Biochemist: This site on lysozyme mixes exposed hydrophobic side chains with acidic and basic ones, spread over helices and a loop. How does a minibinder cover the greasy part while accommodating the charges around it?

The target is: MNKDKLREEIAEDEGCKFEIYLDHLGLPTYGIGHLVVEGDPEYGQPVGTSVDEERVRQVFNLDIAVTIEDCKILFDGFDDYPEECQHILANMMFNMGRPRLSKFVGMKSGIYAKDWNRAADEMVDSRWYDQVTNRAKRLVARMRALSEAE

The starting binder is: MRKTPEEIIEEIERALPDLAASDDFEIEAEEEDDEVIKARVSFEKDGIRGELILFFDVEAPSQEEELSRREIDANGFEVPTGRGFRVKLLLER

A model of the two together, with the target as the first chain:
């Protein structure tokens, strides 16, 4: 896994704001897609509260570390997957979290069998694909490309 | 100042004295990358084996007070919920 490349990809997909705002579900968020959690010093602070660059960087690095750990928990043998597969899964995990990604049992089966086209078909057959279409199309194309690289 | 894995281990031991006193208690910590330290706390409590996986920014201040804050998870275990780290609880069944 190339963590610098992963950070760049996820930051591009999420964007970055230096203040607390409400996401599309009405949940308090800041930085690079960081959902405010009870342990955060920002918990309970009003929308529009400034969050400096250093804090945004720190929480993003922690969120990435948690995302990678959740991938290892959910996908047996994750460390041995092709690097591109690791990056695809980490992007999806960052976007939706472990509870939602755990429902992709068909994709998981395809990955275990190294049937990358099956994994990609299962990604397409999802509500996630309909909800984040441009990101999902890019990730599906990257998953299919694994079948060509062997 | 940059934290070391050894400093994180000491902070965890001081913040979790009940777990630290158990015979099955074990901490491993390592730099996950240049900016994050990952700690794994293995324990057995009330007959259930578990792990706390903690992630710390290397530039964060001392975490001992933060680690002492607790929240009850869905399985009834007390889990640290401080401001300078992230935590996952894993249970073996």
């Amino acid at each position: 896994m190339n963590k610098d490349k992963l950070r760049e990809e996820i930051a591009e997909d999420e964007g970055c704001k230096f203040e607390i705002y409400l996401d599309h579900l009405g949940l308090p968020t800041y930085g690079i897609g960081h959902l405010v959690v009870e342990g955060d010093p920002e918990y309970g602070q009003p929308v529009g509260t400034s969050v400096d660059e250093e804090r945004v960087r720190q929480v993003f690095n922690l969120d990435i570390a948690v995302t990678i750990e959740d991938c290892k928990i959910l996908f047996d043998g994750f460390d041995d997957y092709p690097e591109e597969c690791q990056h695809i899964l980490a992007n999806m995990m960052f976007n939706m979290g472990r509870p939602r990604l755990s429902k992709f049992v068909g994709m998981k089966s395809g990955i275990y069998a190294k049937d990358w086209n099956r994994a990609a078909d299962e990604m397409v057959d999802s509500r996630w694909y309909d909800q984040v279409t441009n990101r999902a199309k890019r990730l599906v194309a990257r998953m299919r490309a694994l079948s060509e690289a062997e | 100042m940059r934290k070391t894995p050894e400093e994180i281990i000491e902070e965890i031991e001081r913040a979790l004295p009940d777990l630290a006193a158990s015979d099955d208690f074990e901490i491993e910590a390592e730099e996950e990358d240049d900016e994050v330290i990952k700690a794994r706390v293995s324990f057995e409590k009330d007959g259930i084996r578990g792990e706390l996986i903690l992630f710390f920014d290397v530039e964060a201040p001392s975490q001992e007070e933060e680690l002492s804050r607790r929240e009850i998870d869905a399985n009834g275990f007390e889990v640290p919920t401080g401001r300078g780290f992230r935590v996952k609880l894993l249970l073996e069944r």

Structural biologist: Every structure and outcome here is computed, with no binding measurements involved. The binder starts with its strands against the site, presenting both nonpolar and charged side chains.

Biochemist: What does F55Y+K88E do to the binder?

Structural biologist: Predicted affinity decreases sharply. Phe55, on strand 3, covers the target's Ala65, Val66 and Glu69, while Lys88, on strand 4, pairs with its Asp70. The variant has no reliable pose. Acid facing acid could be responsible, but the edits aren't separated.

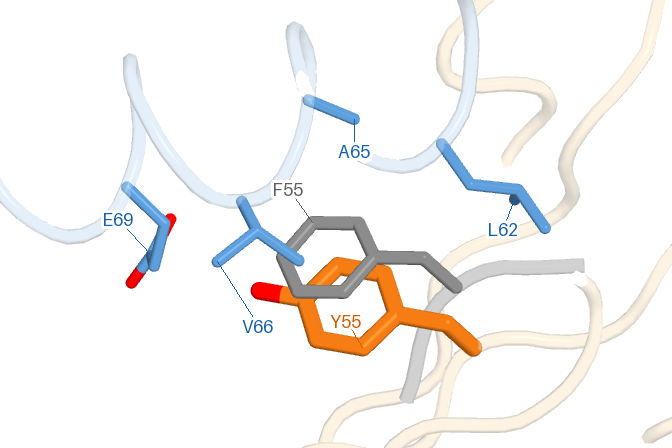
F55Y overlaid on the earlier pose by target Ala65, Val66 and Glu69, with the old side chain gray, the new orange and target residues blue. Each close-up shows one of several predicted models, with close polar atoms joined by dashes; the description keeps to bonds found in a majority of the models.

Biochemist: And K88E+L90V?

Structural biologist: Again predicted affinity decreases greatly, and the binder's placement is uncertain. Besides reversing that charge, this shortens Leu90 on strand 4, possibly withdrawing it from the target's Ile73.

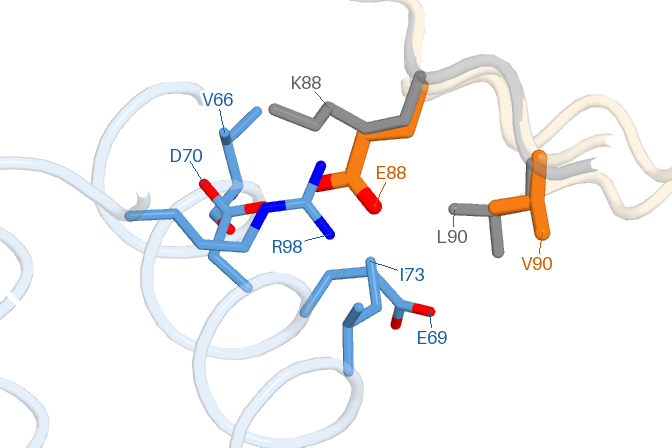
K88E+L90V on the earlier pose, near target Asp70, Ile73 and Arg98.

Biochemist: What about F55M+R69E?

Structural biologist: There is a large decrease in predicted affinity, with no dependable pose. The binder's helical Arg69 has no stable target contact, so I suspect flexible methionine replaces the flat ring poorly.

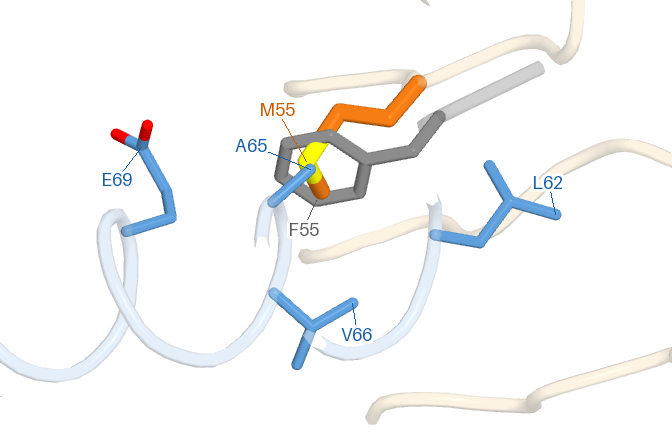
F55M beside target Ala65, Val66 and Glu69.

Biochemist: How does I53K+F56M fare?

Structural biologist: Predicted affinity decreases steeply. On strand 3, Ile53 rests against the target's Glu69 and Phe56 grazes its Leu62. Lysine might seem suited to a glutamate neighbour, but no convincing complex emerges; nonpolar packing may matter more there.

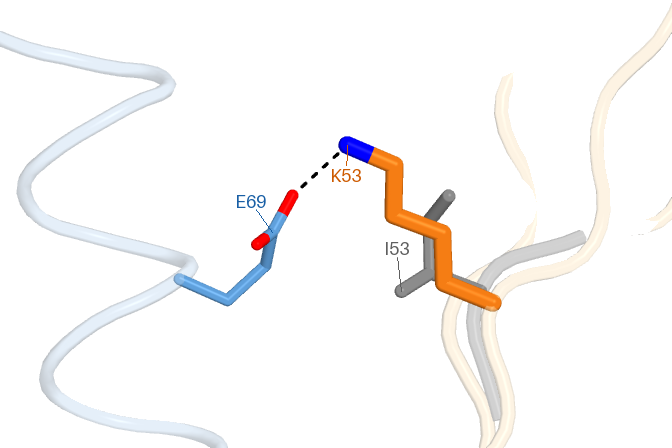
I53K beside target Glu69.

Biochemist: And D33P+R40K+F55P+R83K?

Structural biologist: Predicted affinity decreases heavily, leaving the pose unresolved. Binder Asp33 originally pairs with target Lys3 and Arg7, binder Arg40 skims target Glu69, and binder Arg83 lies against target Gly39 and Pro41. Both prolines fall in strands, where they could disrupt backbone hydrogen bonding.

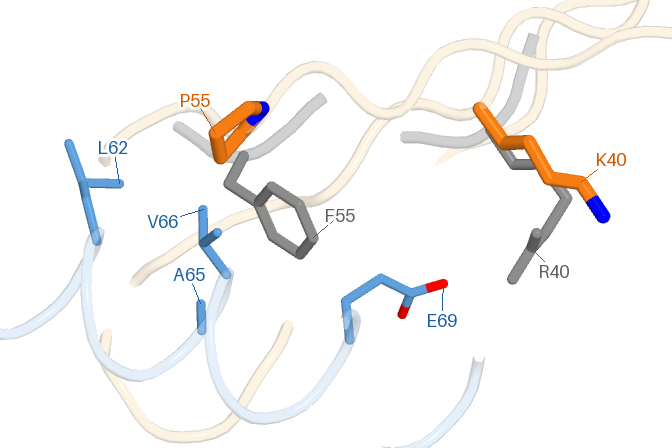
F55P+R40K on the earlier pose, near target Ala65, Val66 and Glu69.

Biochemist: What happens with F55H+E59F?

Structural biologist: A large decrease in predicted affinity, without a trustworthy pose. The binder's loop residue Glu59 has no lasting target contact, so the likelier cause is polar histidine over a largely nonpolar patch.

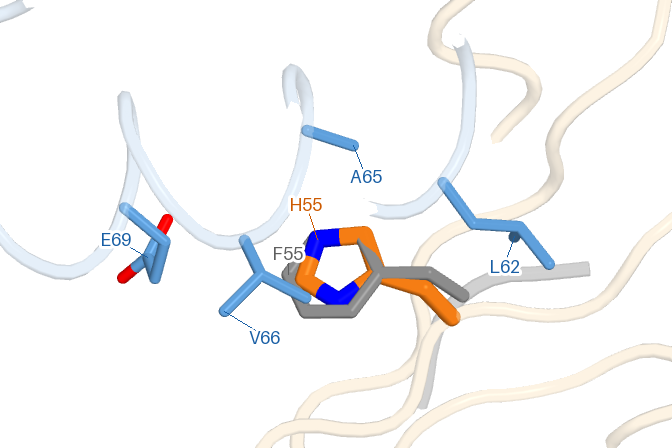
F55H near target Leu62, Ala65 and Val66.

Biochemist: And E35R+V58K?

Structural biologist: Predicted affinity increases, making this the best design so far. In a binder loop, Glu35 pairs with the target's Arg57 and hydrogen-bonds to its Asn61. Arginine instead bridges to target Glu54 and leans on Asn61, despite Arg57's positive charge nearby. That exchange may help, though binder Lys58, in another loop without steady contact, could also contribute.

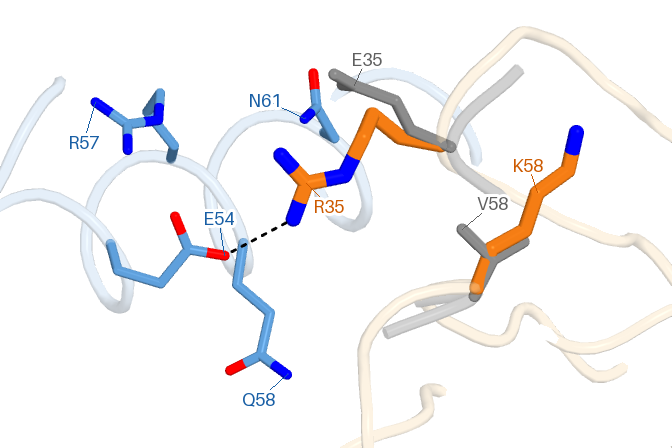
E35R+V58K with target Glu54, Arg57 and Asn61.

Biochemist: Building on that, what does R35N+F56Y do?

Structural biologist: Predicted affinity decreases. Binder Asn35 meets the target's Gln58 and hydrogen-bonds to its Asn61, but gives up the salt bridge. Binder Asp57 also loses its hydrogen bond to that Gln58. Either loss might matter, while tyrosine, like phenylalanine, only brushes target Leu62.

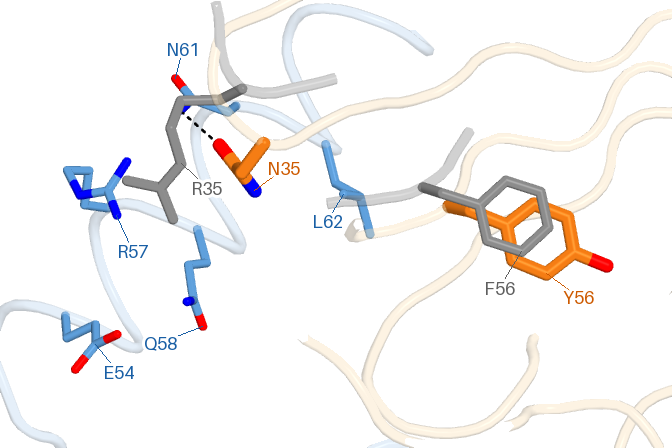
R35N+F56Y with target Glu54, Gln58, Asn61 and Leu62.

Biochemist: What about R35L+V36A+R40F+I53F?

Structural biologist: Predicted affinity decreases sharply, and no pose is credible. The replaced arginines form salt bridges to target Glu54 and Glu69, which hydrophobic residues cannot do. Trimming Val36 on strand 2, against target Asn61, and enlarging binder Ile53 may also spoil the fit.

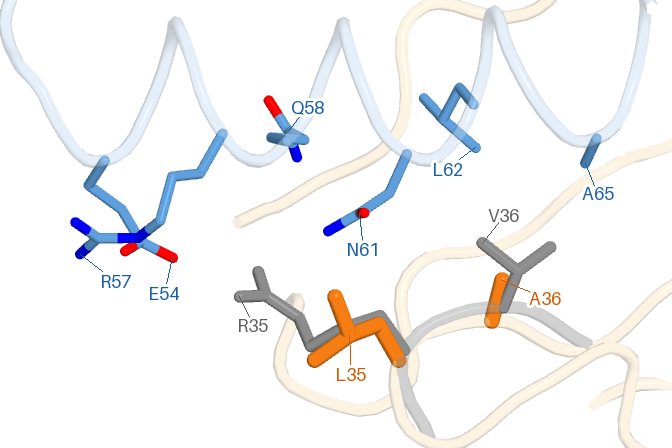
R35L+V36A on the earlier pose, near target Glu54 and Asn61.

Biochemist: And F55V+F85L?

Structural biologist: The decrease in predicted affinity is large, with the placement uncertain. Phe85, on strand 4, hardly reaches target Leu62, so I suspect valine is too small to span the patch under binder Phe55.

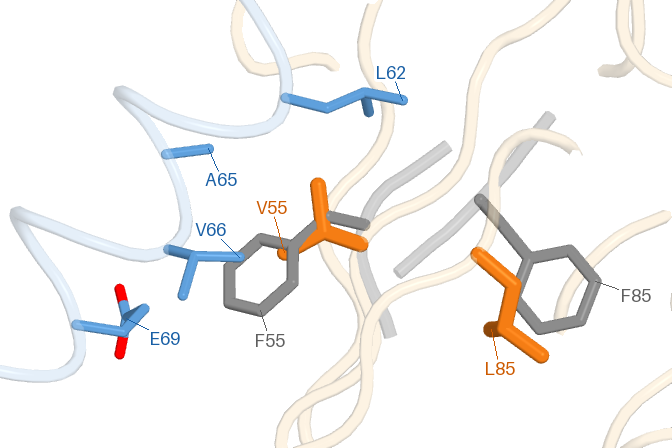
F55V+F85L with target Leu62, Ala65 and Val66.

Biochemist: How about R35N+E59N+T81K+G84N?

Structural biologist: Predicted affinity increases, and these loop edits join the best design so far. Binder Asn84 hydrogen-bonds to target Gln58, which glycine only grazes, and binder Lys81 settles against target Gly39 more fully than threonine. Binder Asn35 stays against target Asn61, while binder Asn59 has no steady partner. The gains plausibly outweigh losing the bridge to target Glu54.

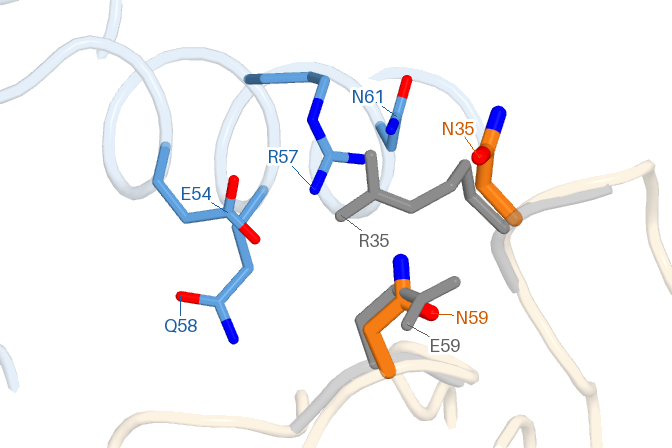
R35N+E59N with target Glu54, Gln58 and Asn61.

Biochemist: From there, what does F56D+N84S do?

Structural biologist: Predicted affinity decreases greatly. Serine loses the hydrogen bond to target Gln58, and aspartate puts charge near target Leu62. The pose shifts: despite some new contacts, binder Asp57 loses its bond to that Gln58, and Arg40, on strand 2, its bridge to target Glu69.

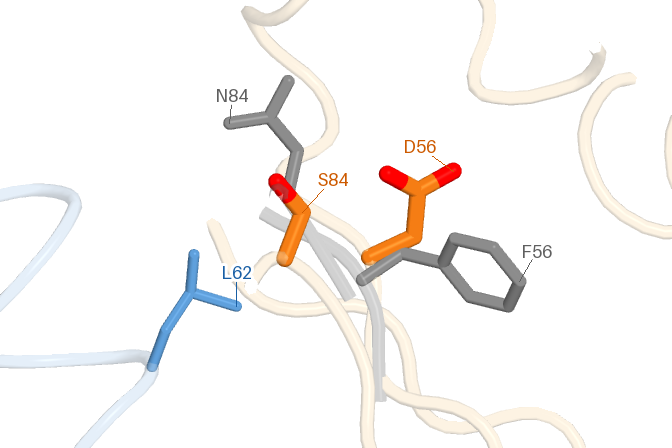
N84S+F56D near target Leu62, with the old binder laid onto the new pose.

Biochemist: And F25Y+N35D+V36T+K81L?

Structural biologist: Predicted affinity decreases steeply. Binder Val36 nestles against target Asn61, Leu62 and Ala65, whereas the more polar threonine scarcely engages. Leucine loses the contact with target Gly39, and the binder's Arg40 bridge disappears. Binder Asp35 hydrogen-bonds to target Asn61, and binder Tyr25 has no steady partner. Lost packing is a plausible cause.

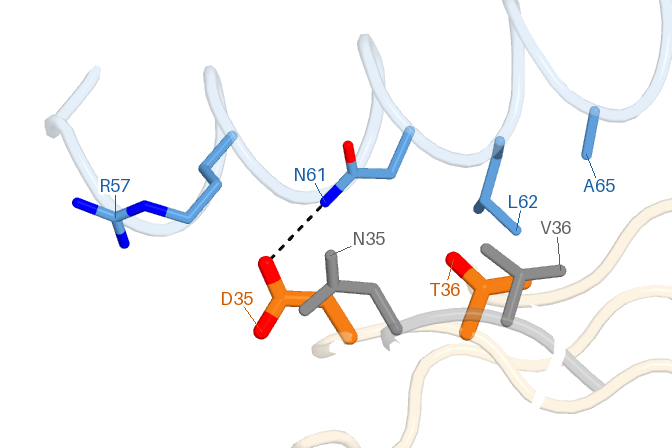
V36T+N35D with target Asn61, Leu62 and Ala65.

Biochemist: What comes of F55Y+R86S?

Structural biologist: A large decrease in predicted affinity. Tyrosine keeps the ring's contacts and hydrogen-bonds to target Glu69, though binder Arg40 loses its bridge there. Arg86, on strand 4, lies across the target's Leu62 and Val66 and pairs with its Asp40. Serine is too short for either job, which probably explains much of the loss.

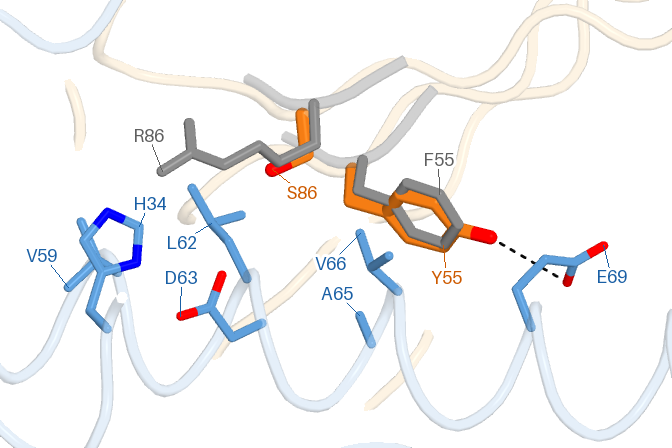
F55Y+R86S with target Leu62, Val66 and Glu69.

Biochemist: And E32D+R86A?

Structural biologist: Predicted affinity decreases. On strand 1, Asp32 preserves glutamate's salt bridge and backbone hydrogen bond to target Lys3. Alanine loses the bridge to target Asp40 and most of arginine's packing, and the pose shifts, shedding other contacts. That again suggests binder Arg86 matters.

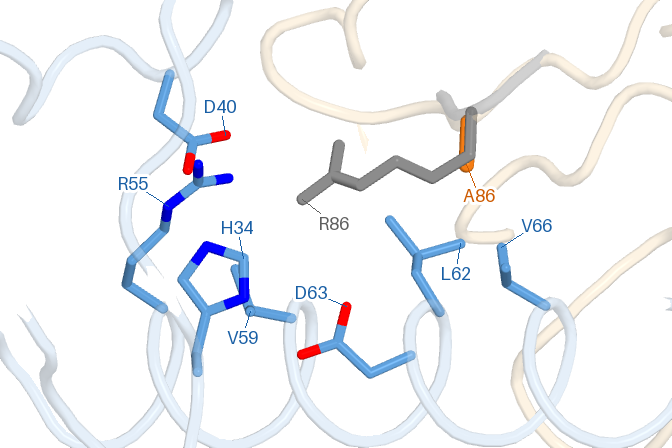
R86A with target Asp40, Leu62 and Val66.

Biochemist: What about F56Y+N84H?

Structural biologist: Here predicted affinity decreases. Histidine loses asparagine's hydrogen bond to target Gln58, while tyrosine remains at the fringe of target Leu62. The missing bond seems the simplest explanation.

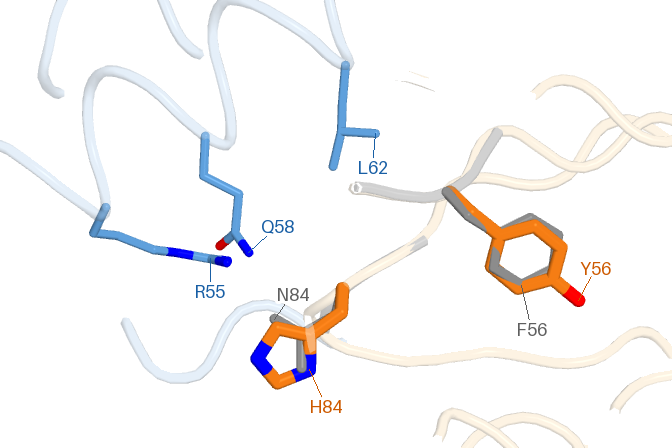
N84H+F56Y with target Gln58 and Leu62.

Biochemist: And N35D+F55A+D57F+R86K?

Structural biologist: Predicted affinity decreases heavily, with no reliable pose. The binder loses its Phe55 ring, the strand 3 Asp57 that bonds to target Gln58, and Arg86's guanidinium, while gaining an acid by target Asn61. Their effects cannot be separated.

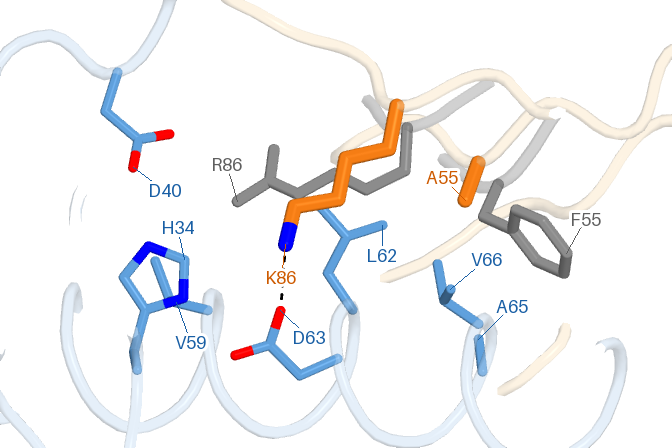
R86K+F55A with target Asp40, Leu62, Ala65 and Val66.

Biochemist: How does E51T+F56Y fare?

Structural biologist: Predicted affinity increases, so both strand 3 edits stay. Their own contacts don't explain it: binder position 51 has no steady partner before or after, and the ring still only skims target Leu62. Elsewhere, binder Lys81 gains a salt bridge to target Glu38, and binder Arg83 a backbone hydrogen bond to target Gly39, suggesting an indirect effect.

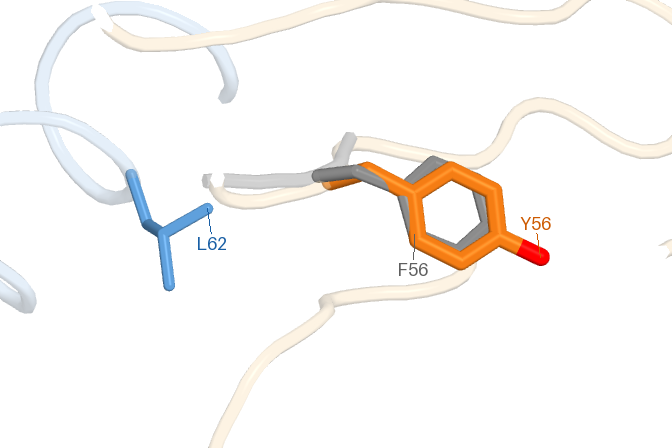
F56Y beside target Leu62.

Biochemist: Which design is best overall?

Structural biologist: That one, with a large increase in predicted affinity over the start and a confidently modelled interface. It carries E35N+E51T+F56Y+V58K+E59N+T81K+G84N.

Its sequence is: MRKTPEEIIEEIERALPDLAASDDFEIEAEEEDDNVIKARVSFEKDGIRGTLILFYDKNAPSQEEELSRREIDANGFEVPKGRNFRVKLLLER

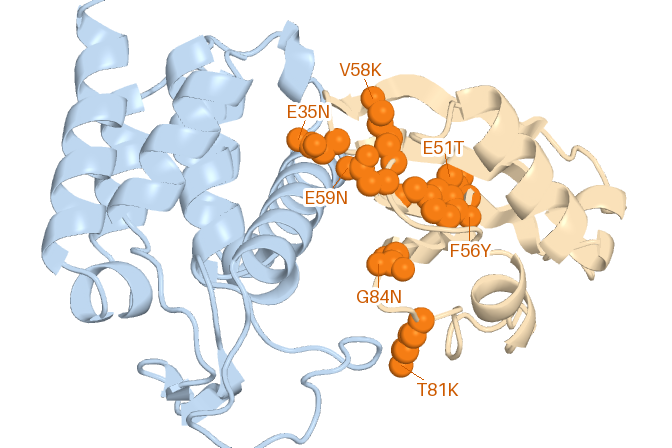
The final complex, with the target pale blue, the binder pale orange and side chains that differ from the start as orange spheres.

Biochemist: So what does this target want from a binder?

Structural biologist: The predictions favor a nonpolar centre: binder Phe55 over target Ala65, Val66 and Glu69, supported by binder Val36, Ile53 and Leu90. They also favor arginine at binder position 86, long enough to cover target Leu62 and Val66 while pairing with its Asp40.

Around that, they favor complementary charges: an acid at binder position 32 for target Lys3, binder Lys38 and Arg40 for target Glu69, binder Lys88 for target Asp70, and binder Lys81 for target Glu38. Binder Asp57 and Asn84 supply hydrogen bonds to target Gln58.

On the binder, they argue against losing the ring at 55, shortening 86, placing an acid at 88, making the nonpolar contacts polar, or putting proline in strands. Since the edits come in groups, each single-position preference remains an inference.